Designing a nanobody against phosphoglycolate phosphatase

This site on phosphoglycolate phosphatase from Streptosporangiales mixes nonpolar side chains with acidic groups and exposed backbone. A binder must cover greasy surface without stranding polar atoms away from water. All structures and binding outcomes here come from computation, not measurement.

Target: MTPTDGPRPVGVLAFDWNGTLVDDAERARRATNRVLREHRVTALTKARFRKTFTLPVRCFLTAAGVPEPHAPAAERRWNEEMAAGDAPLSAGAADILQAAADRRVRVVVVSAAAPEAVLSDARRLRVDHLLPEVIGSVQDKAAELRRLVAENHGPVIYVGDVEYDMRCAIQAGAYPIGFGRGYRPAAALAEAGADMVVWNLATLRPFLSETPT

Starting nanobody: QVQLQESGGGLVQAGGSLRLSCAASGRTVGNYPYGWFRQAPGKEREFVAAITRLGMAKKYVDSVKGRFTISRDNSKNTVYLEMNSLKPEDTAVYYCGAKPFFLDYEPQADEDFYWGQGTQVTVSS

Predicted complex (target, then binder):
């Protein structure tokens, strides 16, 4: 293939959901601060939340100051607040999903979130018709991405917003792309091996192949 | 202290070819995304080409598209610029630069770059 301006076309464009296609970091911060207030712990600013957020949520809440005996209940409250809250699409999400559909490029959501939670968000955001494949409740993202790599003739891209996403993509032989407006800073995604970091998902349009014949 | 070292410059006739190399002294900076830039006397440093960490995406300024090719060999911590069909207006000092990441794979020269010392390319008519 002759080198040209822009990226190589992909066989599969795979995305995480929370913090990637859905801009839910503020939803997560509000849920966190609700729980912290209930436990008389100081609320986190946007900057502090972004710097310190980590999984599992129970461990994150105890590191933020929730006493360990209260951590299971605090996690349940956090999940309740996340379920009750809305979050918008991330910048360029609708555009890239529509462009992929128009070009018949395979799109897959690969997420630790429950499939019903992803689909509930997608219906509310009116993009459910653009998500033909949702793989939720994923315990081992690297294994799922490896399957996608094995199935496809072209490159597989995985787009995510935390270091774990980058590591799983690399481990699977997929190409790691960081979304810099999610949970973790762009520099952290780059350090974890992201091939590039984008601030708007529409920047991924050049990865889309020509319409199939 | 990390160093980038350009090589491969020189004097060439118009229509000729040169290959520039940019070698990093360490693996950390050697694994960054890279850009090539050039500066003619009395002009500002201008973007020429860029390549992502794994080479998934490349970018070129319009005036060199089809003539120049950026590539990398990560096992050698080296980035290359293959320059063909050279023109007198390509005469400049060529610099390689690296930084931990490029947003949207399109770099702009700034203070966060690690820069090489440059290599002179002179294209005679």
């Amino acid at each position: 293939m002759t080198p040209t301006d822009g990226p190589r076309p992909v066989g599969v464009l795979a995305f995480d959901w929370n913090g990637t296609l859905v801009d839910d970091a503020e939803r997560a911060r509000r849920a966190t601060n609700r729980v912290l207030r209930e436990h008389r712990v100081t609320a986190l600013t946007k900057a502090r939340f972004r710097k310190t957020f980590t999984l599992p949520v129970r461990c994150f809440l105890t590191a933020a100051g929730v006493p360990e005996p209260h951590a299971p209940a605090a996690e349940r409250r956090w999940n309740e607040e996340m379920a009750a809250g809305d979050a918008p699409l991330s910048a360029g999400a609708a555009d890239i999903l529509q462009a992929a559909a128009d070009r018949r490029v395979r799109v897959v959501v690969v997420s630790a979130a429950a499939p019903e939670a992803v689909l509930s968000d997608a219906r509310r955001l009116r993009v459910d018709h653009l998500l033909p494949e949702v793989i939720g409740s994923v315990q081992d993202k690297a294994a799922e991405l490896r399957r996608l790599v094995a199935e496809n003739h072209g490159p597989v891209i995985y787009v995510g917003d935390v270091e774990y996403d980058m590591r799983c993509a690399i481990q699977a032989g997929a190409y790691p792309i960081g979304f810099g407006r999610g949970y973790r800073p762009a520099a952290a995604l780059a350090e974890a091996g992201a091939d590039m970091v984008v601030w708007n998902l529409a920047t991924l349009r050049p990865f889309l192949s020509e319409t199939p014949t | 202290q990390v160093q980038l070292q350009e090589s491969g410059g020189g004097l060439v006739q118009a229509g000729g070819s040169l290959r520039l190399s940019c070698a990093a002294s360490g693996r950390t900076v050697g694994n960054y995304p890279y850009g090539w830039f050039r500066q003619a006397p009395g002009k500002e440093r201008e973007f020429v080409a860029a390549i992502t960490r794994l080479g998934m995406a490349k970018k070129y300024v319009d005036s060199v598209k089809g003539r120049f090719t950026i590539s990398r060999d990560n096992s050698k911590n080296t980035v290359y610029l293959e320059m063909n069909s050279l023109k007198p207006e390509d005469t400049a000092v060529y610099y390689c630069g690296a930084k931990p990441f490029f947003l949207d794979y399109e770099p702009q020269a700034d203070e966060d770059f690690y820069w090489g010392q440059g290599t002179q390319v002179t294209v005679s008519s």

Numbering runs sequentially along each chain, not by an antibody scheme. Edited positions are always the binder's, and residues numbered above 125 are always the target's. Each design is made from the best so far, called the template.

Should Met56Leu with Tyr105Phe be considered a downgrade from the starting template?

Result: No, a large predicted upgrade, and both edits stay. In CDR2, Leu56 keeps methionine's contacts with the target's Ile157, Tyr175 and Phe207, but gives up Pro155 and a backbone hydrogen bond with target Arg8. In CDR3, Phe105 rests on Met196 as tyrosine does. Compact leucine may fit its nonpolar patch better, though neither edit is tested alone.

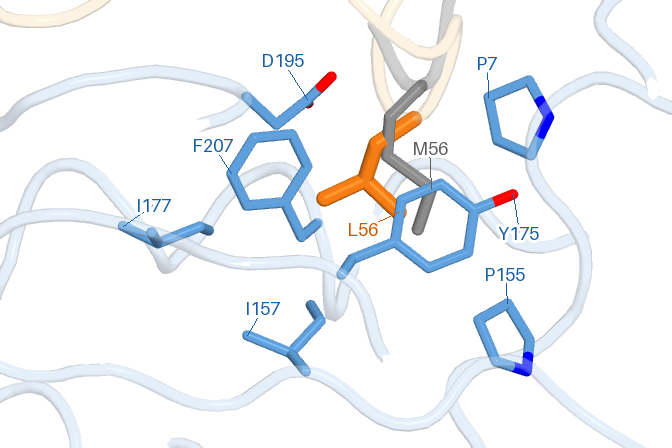
Met56Leu beside Ile157, Tyr175 and Phe207, with the old side chain gray, the new orange and target residues blue. These views use one predicted model apiece and draw its polar contacts as dashes; the description keeps to bonds found in a majority of the models.

How does a design with Arg53Leu, Leu103Arg and Asp104Trp fare against the template?

Result: It is predicted to fare far worse, with no reliable placement. The template's Asp104 hydrogen-bonds to Thr203 and the Trp199 backbone, while Leu103 covers Val197, Val198 and Trp199. Adding bulk and positive charge here plausibly disrupts both arrangements.

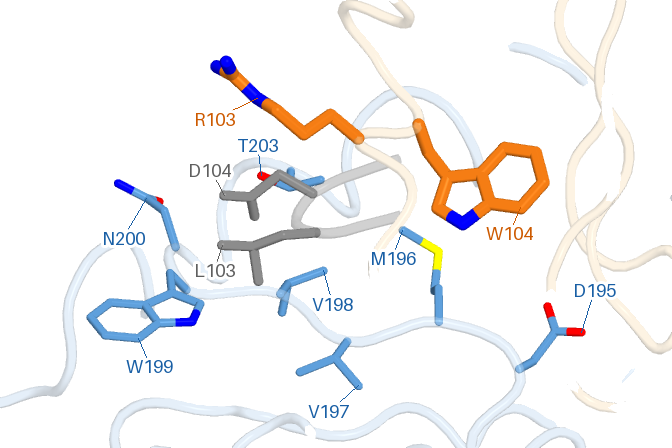
Asp104Trp and Leu103Arg, overlaid on the template's pose, near Val197, Trp199 and Thr203.

Do Thr52Ser, Leu54Gly and Pro100Leu leave binding increased, decreased or unchanged?

Result: Increased, by prediction, and all three enter the template. Ser52 preserves the hydrogen bond to Asp195, while Gly54 loses leucine's packing but keeps its backbone bond. Where proline only grazes Ala190, Leu100 lies against Ala187, Ala190 and Glu191, so better coverage of this helix may contribute.

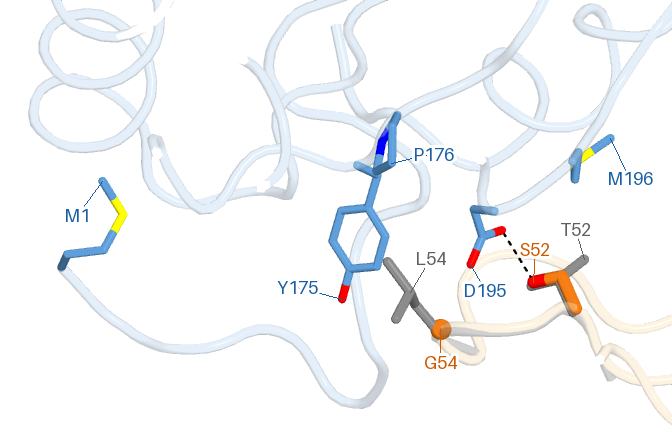
Leu54Gly and Thr52Ser near Tyr175, Pro176 and Asp195.

Is Leu56Tyr with Leu103Ile a downgrade from the template?

Result: Yes, a predicted downgrade. Tyr56 keeps leucine's partners and adds target Pro7, but Ile103 retains only Trp199. Its branching near the backbone may keep it from reaching Val197 and Val198.

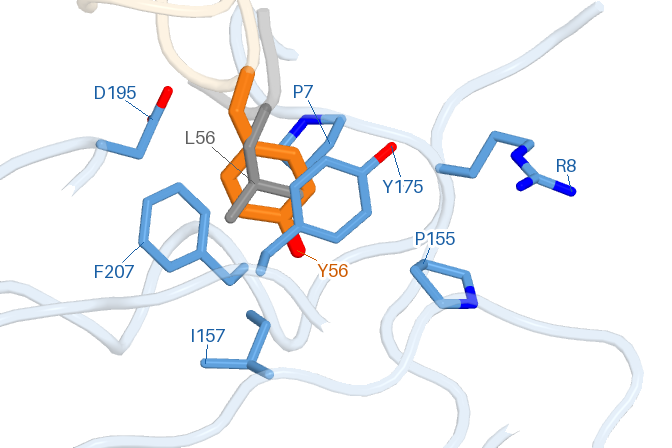
Leu56Tyr near target Pro7, Ile157, Tyr175 and Phe207.

How does the design carrying Gly55Leu and Phe105Leu compare with the template?

Result: It fares far worse in the prediction. The binder shifts, and Leu55 takes over Ile157 and Tyr175 from Leu56, suggesting that the neighbors compete for one patch. Leu105 also loses phenylalanine's contact with Met196.

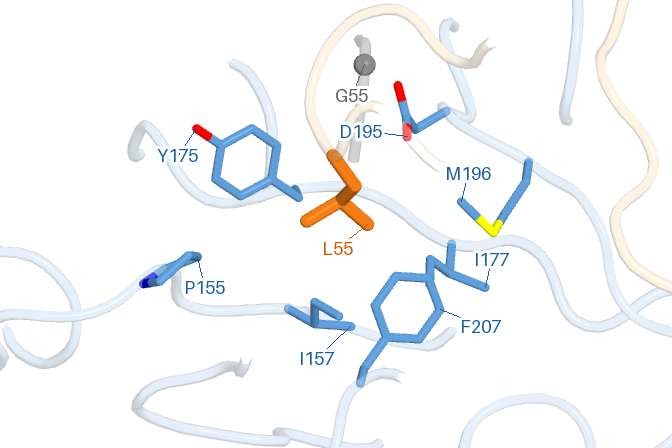
Gly55Leu near Ile157, Tyr175, Ile177 and Phe207.

Is binding increased, decreased or unchanged by Leu56Asp with Leu103Val?

Result: Sharply decreased, as modelled. Asp56 abandons the nonpolar patch and sits near Asp195, where like charges probably repel. The binder moves, and the shorter Val103 only brushes Val197 and Trp199.

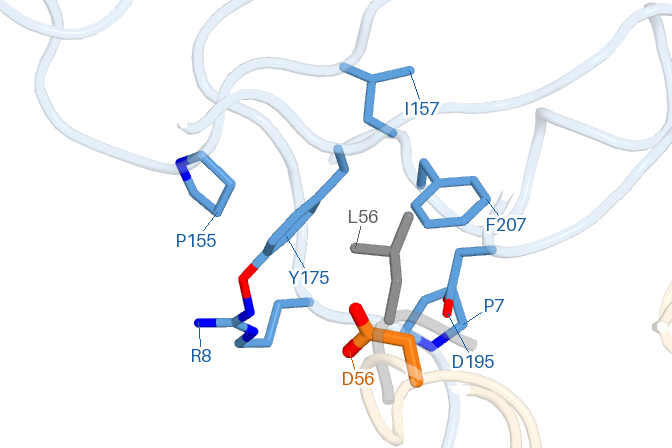
Leu56Asp near Ile157, Tyr175 and Asp195.

Should Leu56Ile with Phe105Ser count as a downgrade?

Result: Yes, a large computed downgrade. Ile56 still reaches the nonpolar patch, but Ser105 leaves Met196, and the repositioned binder loses Leu100's contacts with Ala187 and Glu191. As with Phe105Leu, removing the ring may unsettle the pose.

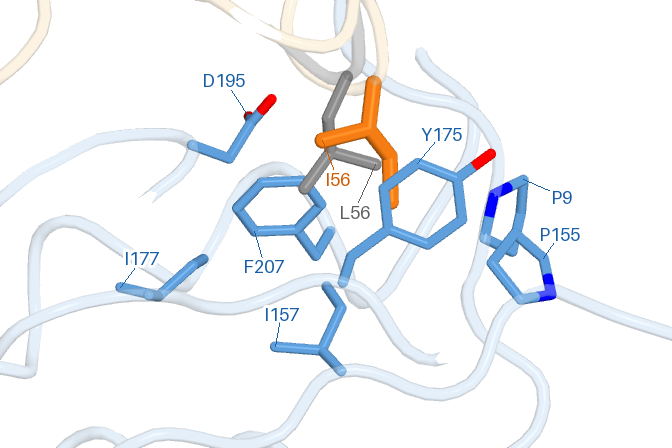
Leu56Ile near Pro155, Ile157, Tyr175 and Phe207.

How does Arg53Pro with Leu100Glu fare?

Result: Far worse, by prediction. Arg53 hydrogen-bonds to the backbones of Ala190 and Asp195, whereas proline, with no hydrogen to donate, merely rests against Asp195. Glu100 hardly meets the helix, perhaps because its charge is unwelcome near Glu191.

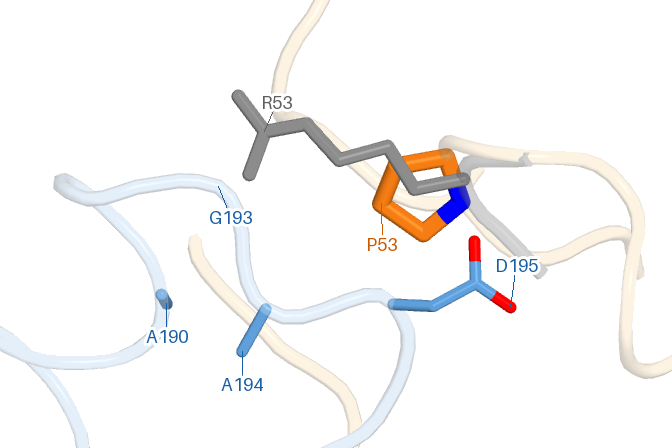
Arg53Pro near Ala190, Gly193 and Asp195.

Do Arg53Lys, Gly54Gln and Leu56Tyr increase binding, decrease it or leave it unchanged?

Result: Predicted binding decreases greatly. Lys53 keeps the bond to Ala190 but loses arginine's packing against Gly193 and Asp195, and Gln54 adds no contact. Tyr56 gains partners, including a hydrogen bond to the backbone of target Arg8, so extra contacts need not mean a better design.

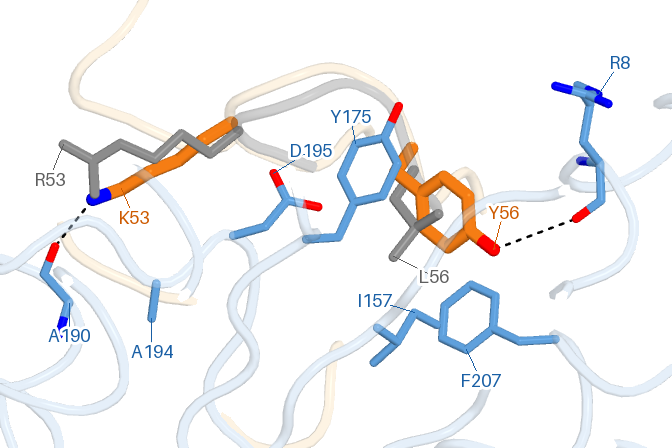
Leu56Tyr and Arg53Lys near target Arg8, Tyr175, Ala190 and Asp195.

Is Thr28Gly with Leu100Phe a step down from the template?

Result: Yes, a large predicted step down. Position 28 has no lasting target contact in either form. Phe100 loses Ala187, and nearby Phe101 and Leu103 lose Val197 and Val198 respectively, suggesting that the ring fits this helix awkwardly.

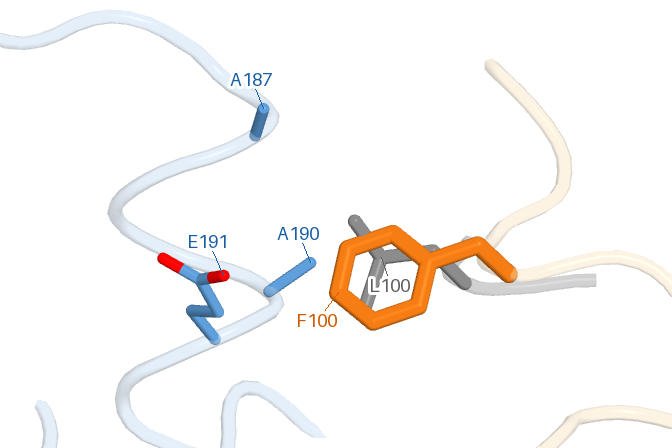
Leu100Phe beside Ala187, Ala190 and Glu191.

How does Leu56Met with Leu100Asp compare with the template?

Result: It is expected to bind far worse. Met56 retains leucine's partners and adds Pro155, but Asp100 only skims Ala190, and Phe101 and Leu103 again lose their valine contacts. A short, charged side chain seems poor cover for the helix's alanines.

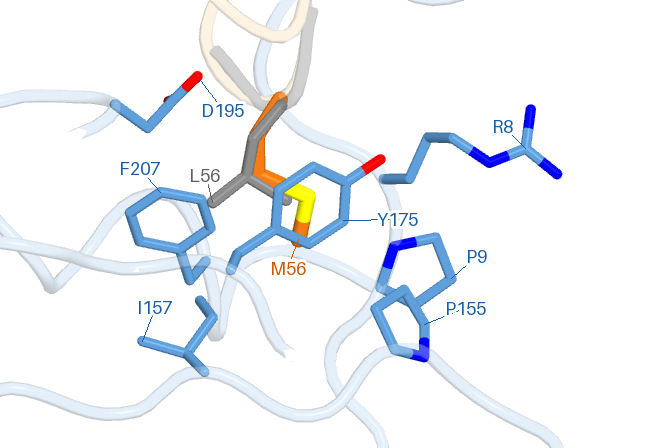
Leu56Met near Pro155, Ile157, Tyr175 and Phe207.

With Arg53Lys and Asp104Lys, is binding increased, decreased or unchanged?

Result: Greatly decreased in the prediction, which finds no trustworthy pose. Lysine cannot accept hydrogen bonds as aspartate's side chain does, so the template's network with Trp199, Asn200 and Thr203 probably suffers. The edit at 53 may also contribute.

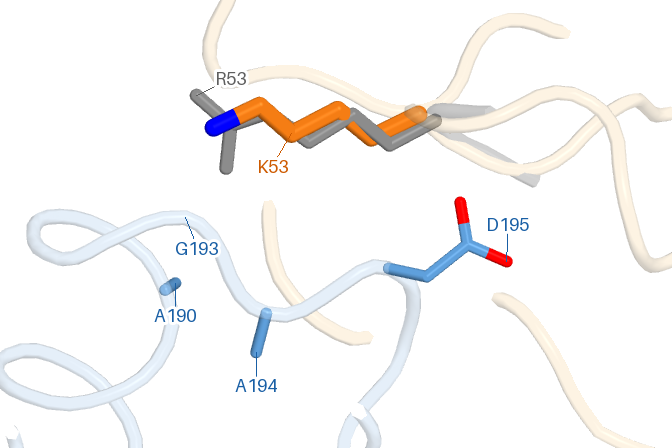
Arg53Lys near Ala190, Gly193 and Asp195.

Should Phe101Val with Leu103His be considered a downgrade?

Result: No, essentially a lateral move by prediction, and the template stays. Val101 keeps only Ala190, and His103 makes glancing contacts where leucine packs. The binder shifts, loosening Arg53 but bringing its Asn31 onto Gly193 and its Tyr32 onto Ala190 and Glu191, which may compensate.

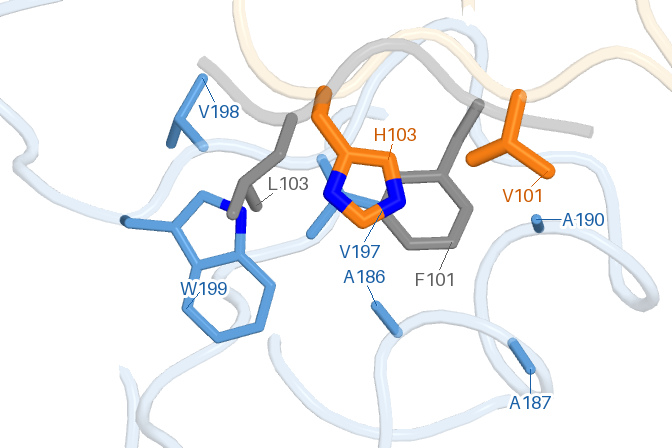
Phe101Val and Leu103His near Ala186, Ala190, Val197 and Trp199.

How does the design with Leu100Met and Asp104Thr fare?

Result: Far worse, as computed, and its pose is too uncertain to show contacts. Every replacement of Asp104 ends this way, which suggests that its hydrogen bonds help position the binder, although it is never changed alone.

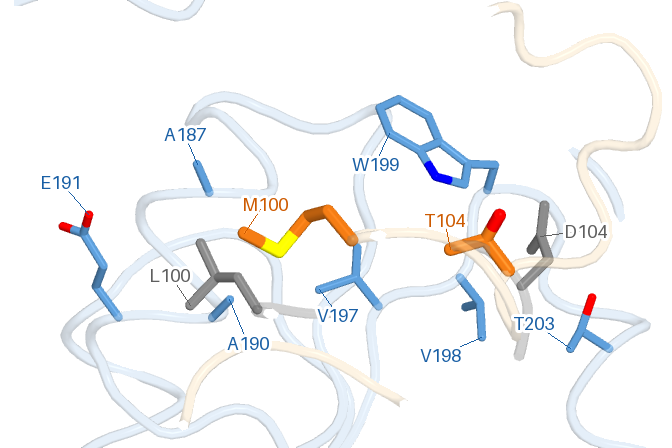
Asp104Thr and Leu100Met near Ala190, Trp199 and Thr203.

Do Leu56Thr and Ala57Tyr leave binding increased, decreased or unchanged?

Result: Predicted binding is greatly decreased. The smaller, more polar Thr56 loses the nonpolar patch, while Tyr57 reaches Tyr175 in a shifted pose that separates Phe105 from Met196. The new ring apparently cannot replace the lost packing.

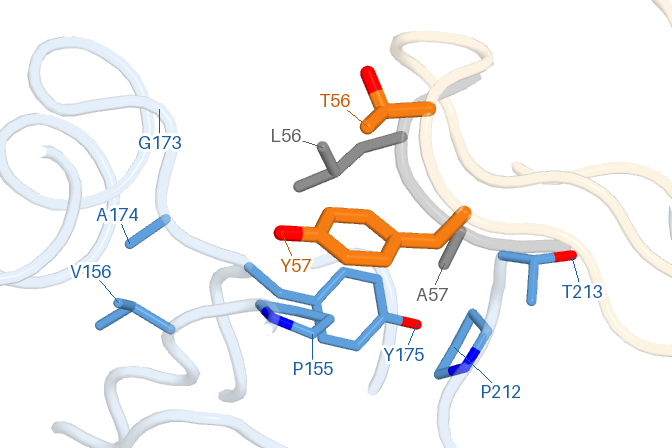
Leu56Thr and Ala57Tyr near Pro155 and Tyr175, with the template overlaid on the new pose.

Is Asn31Lys with Gly54His a downgrade from the template?

Result: No, a predicted upgrade, and both edits are kept. His54 preserves the backbone bond to Asp195, lies against Tyr175, Pro176 and Asp195, and hydrogen-bonds to the Gly193 backbone. A polar ring plausibly suits this mixed surface. Position 31 makes no persistent contact before or after, so contacts do not explain any part it plays.

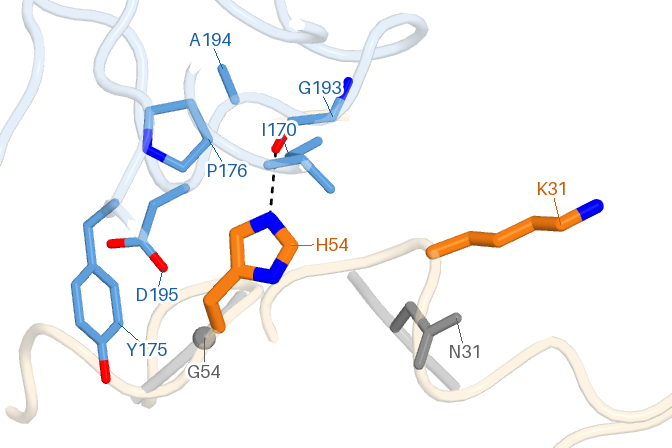
Gly54His and Asn31Lys, with target Tyr175, Pro176, Gly193 and Asp195.

This design is the best overall, with a confidently modelled interface and far better predicted binding than the start. It carries Asn31Lys, Thr52Ser, Leu54His, Met56Leu, Pro100Leu and Tyr105Phe.

Final nanobody: QVQLQESGGGLVQAGGSLRLSCAASGRTVGKYPYGWFRQAPGKEREFVAAISRHGLAKKYVDSVKGRFTISRDNSKNTVYLEMNSLKPEDTAVYYCGAKLFFLDFEPQADEDFYWGQGTQVTVSS

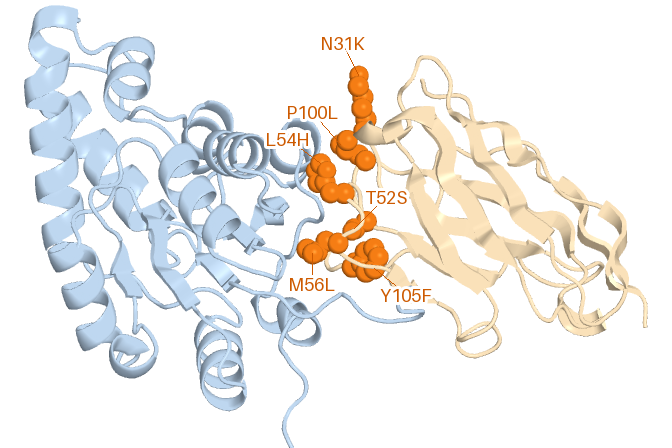
The final complex, with the target pale blue, the binder pale orange and side chains that differ from the start as orange spheres.

The predictions favor hydrogen-bonding anchors flanked by well-sized nonpolar side chains, though every edit is judged alongside others. In CDR2, they favor Ser52, Arg53 and His54 around the target's Asp195, with leucine at 56 against Ile157, Tyr175 and Phe207. In CDR3, they favor leucine at 100 on the helix, aspartate at 104 by Trp199 and Thr203, and phenylalanine at 105 on Met196. Phe101 and Leu103 add nonpolar coverage, although a shifted pose does about as well without them.

The predictions argue against replacing Asp104 or Arg53, putting acidic residues at 56 or 100, removing the ring at 105, and adding bulk at 55 through 57.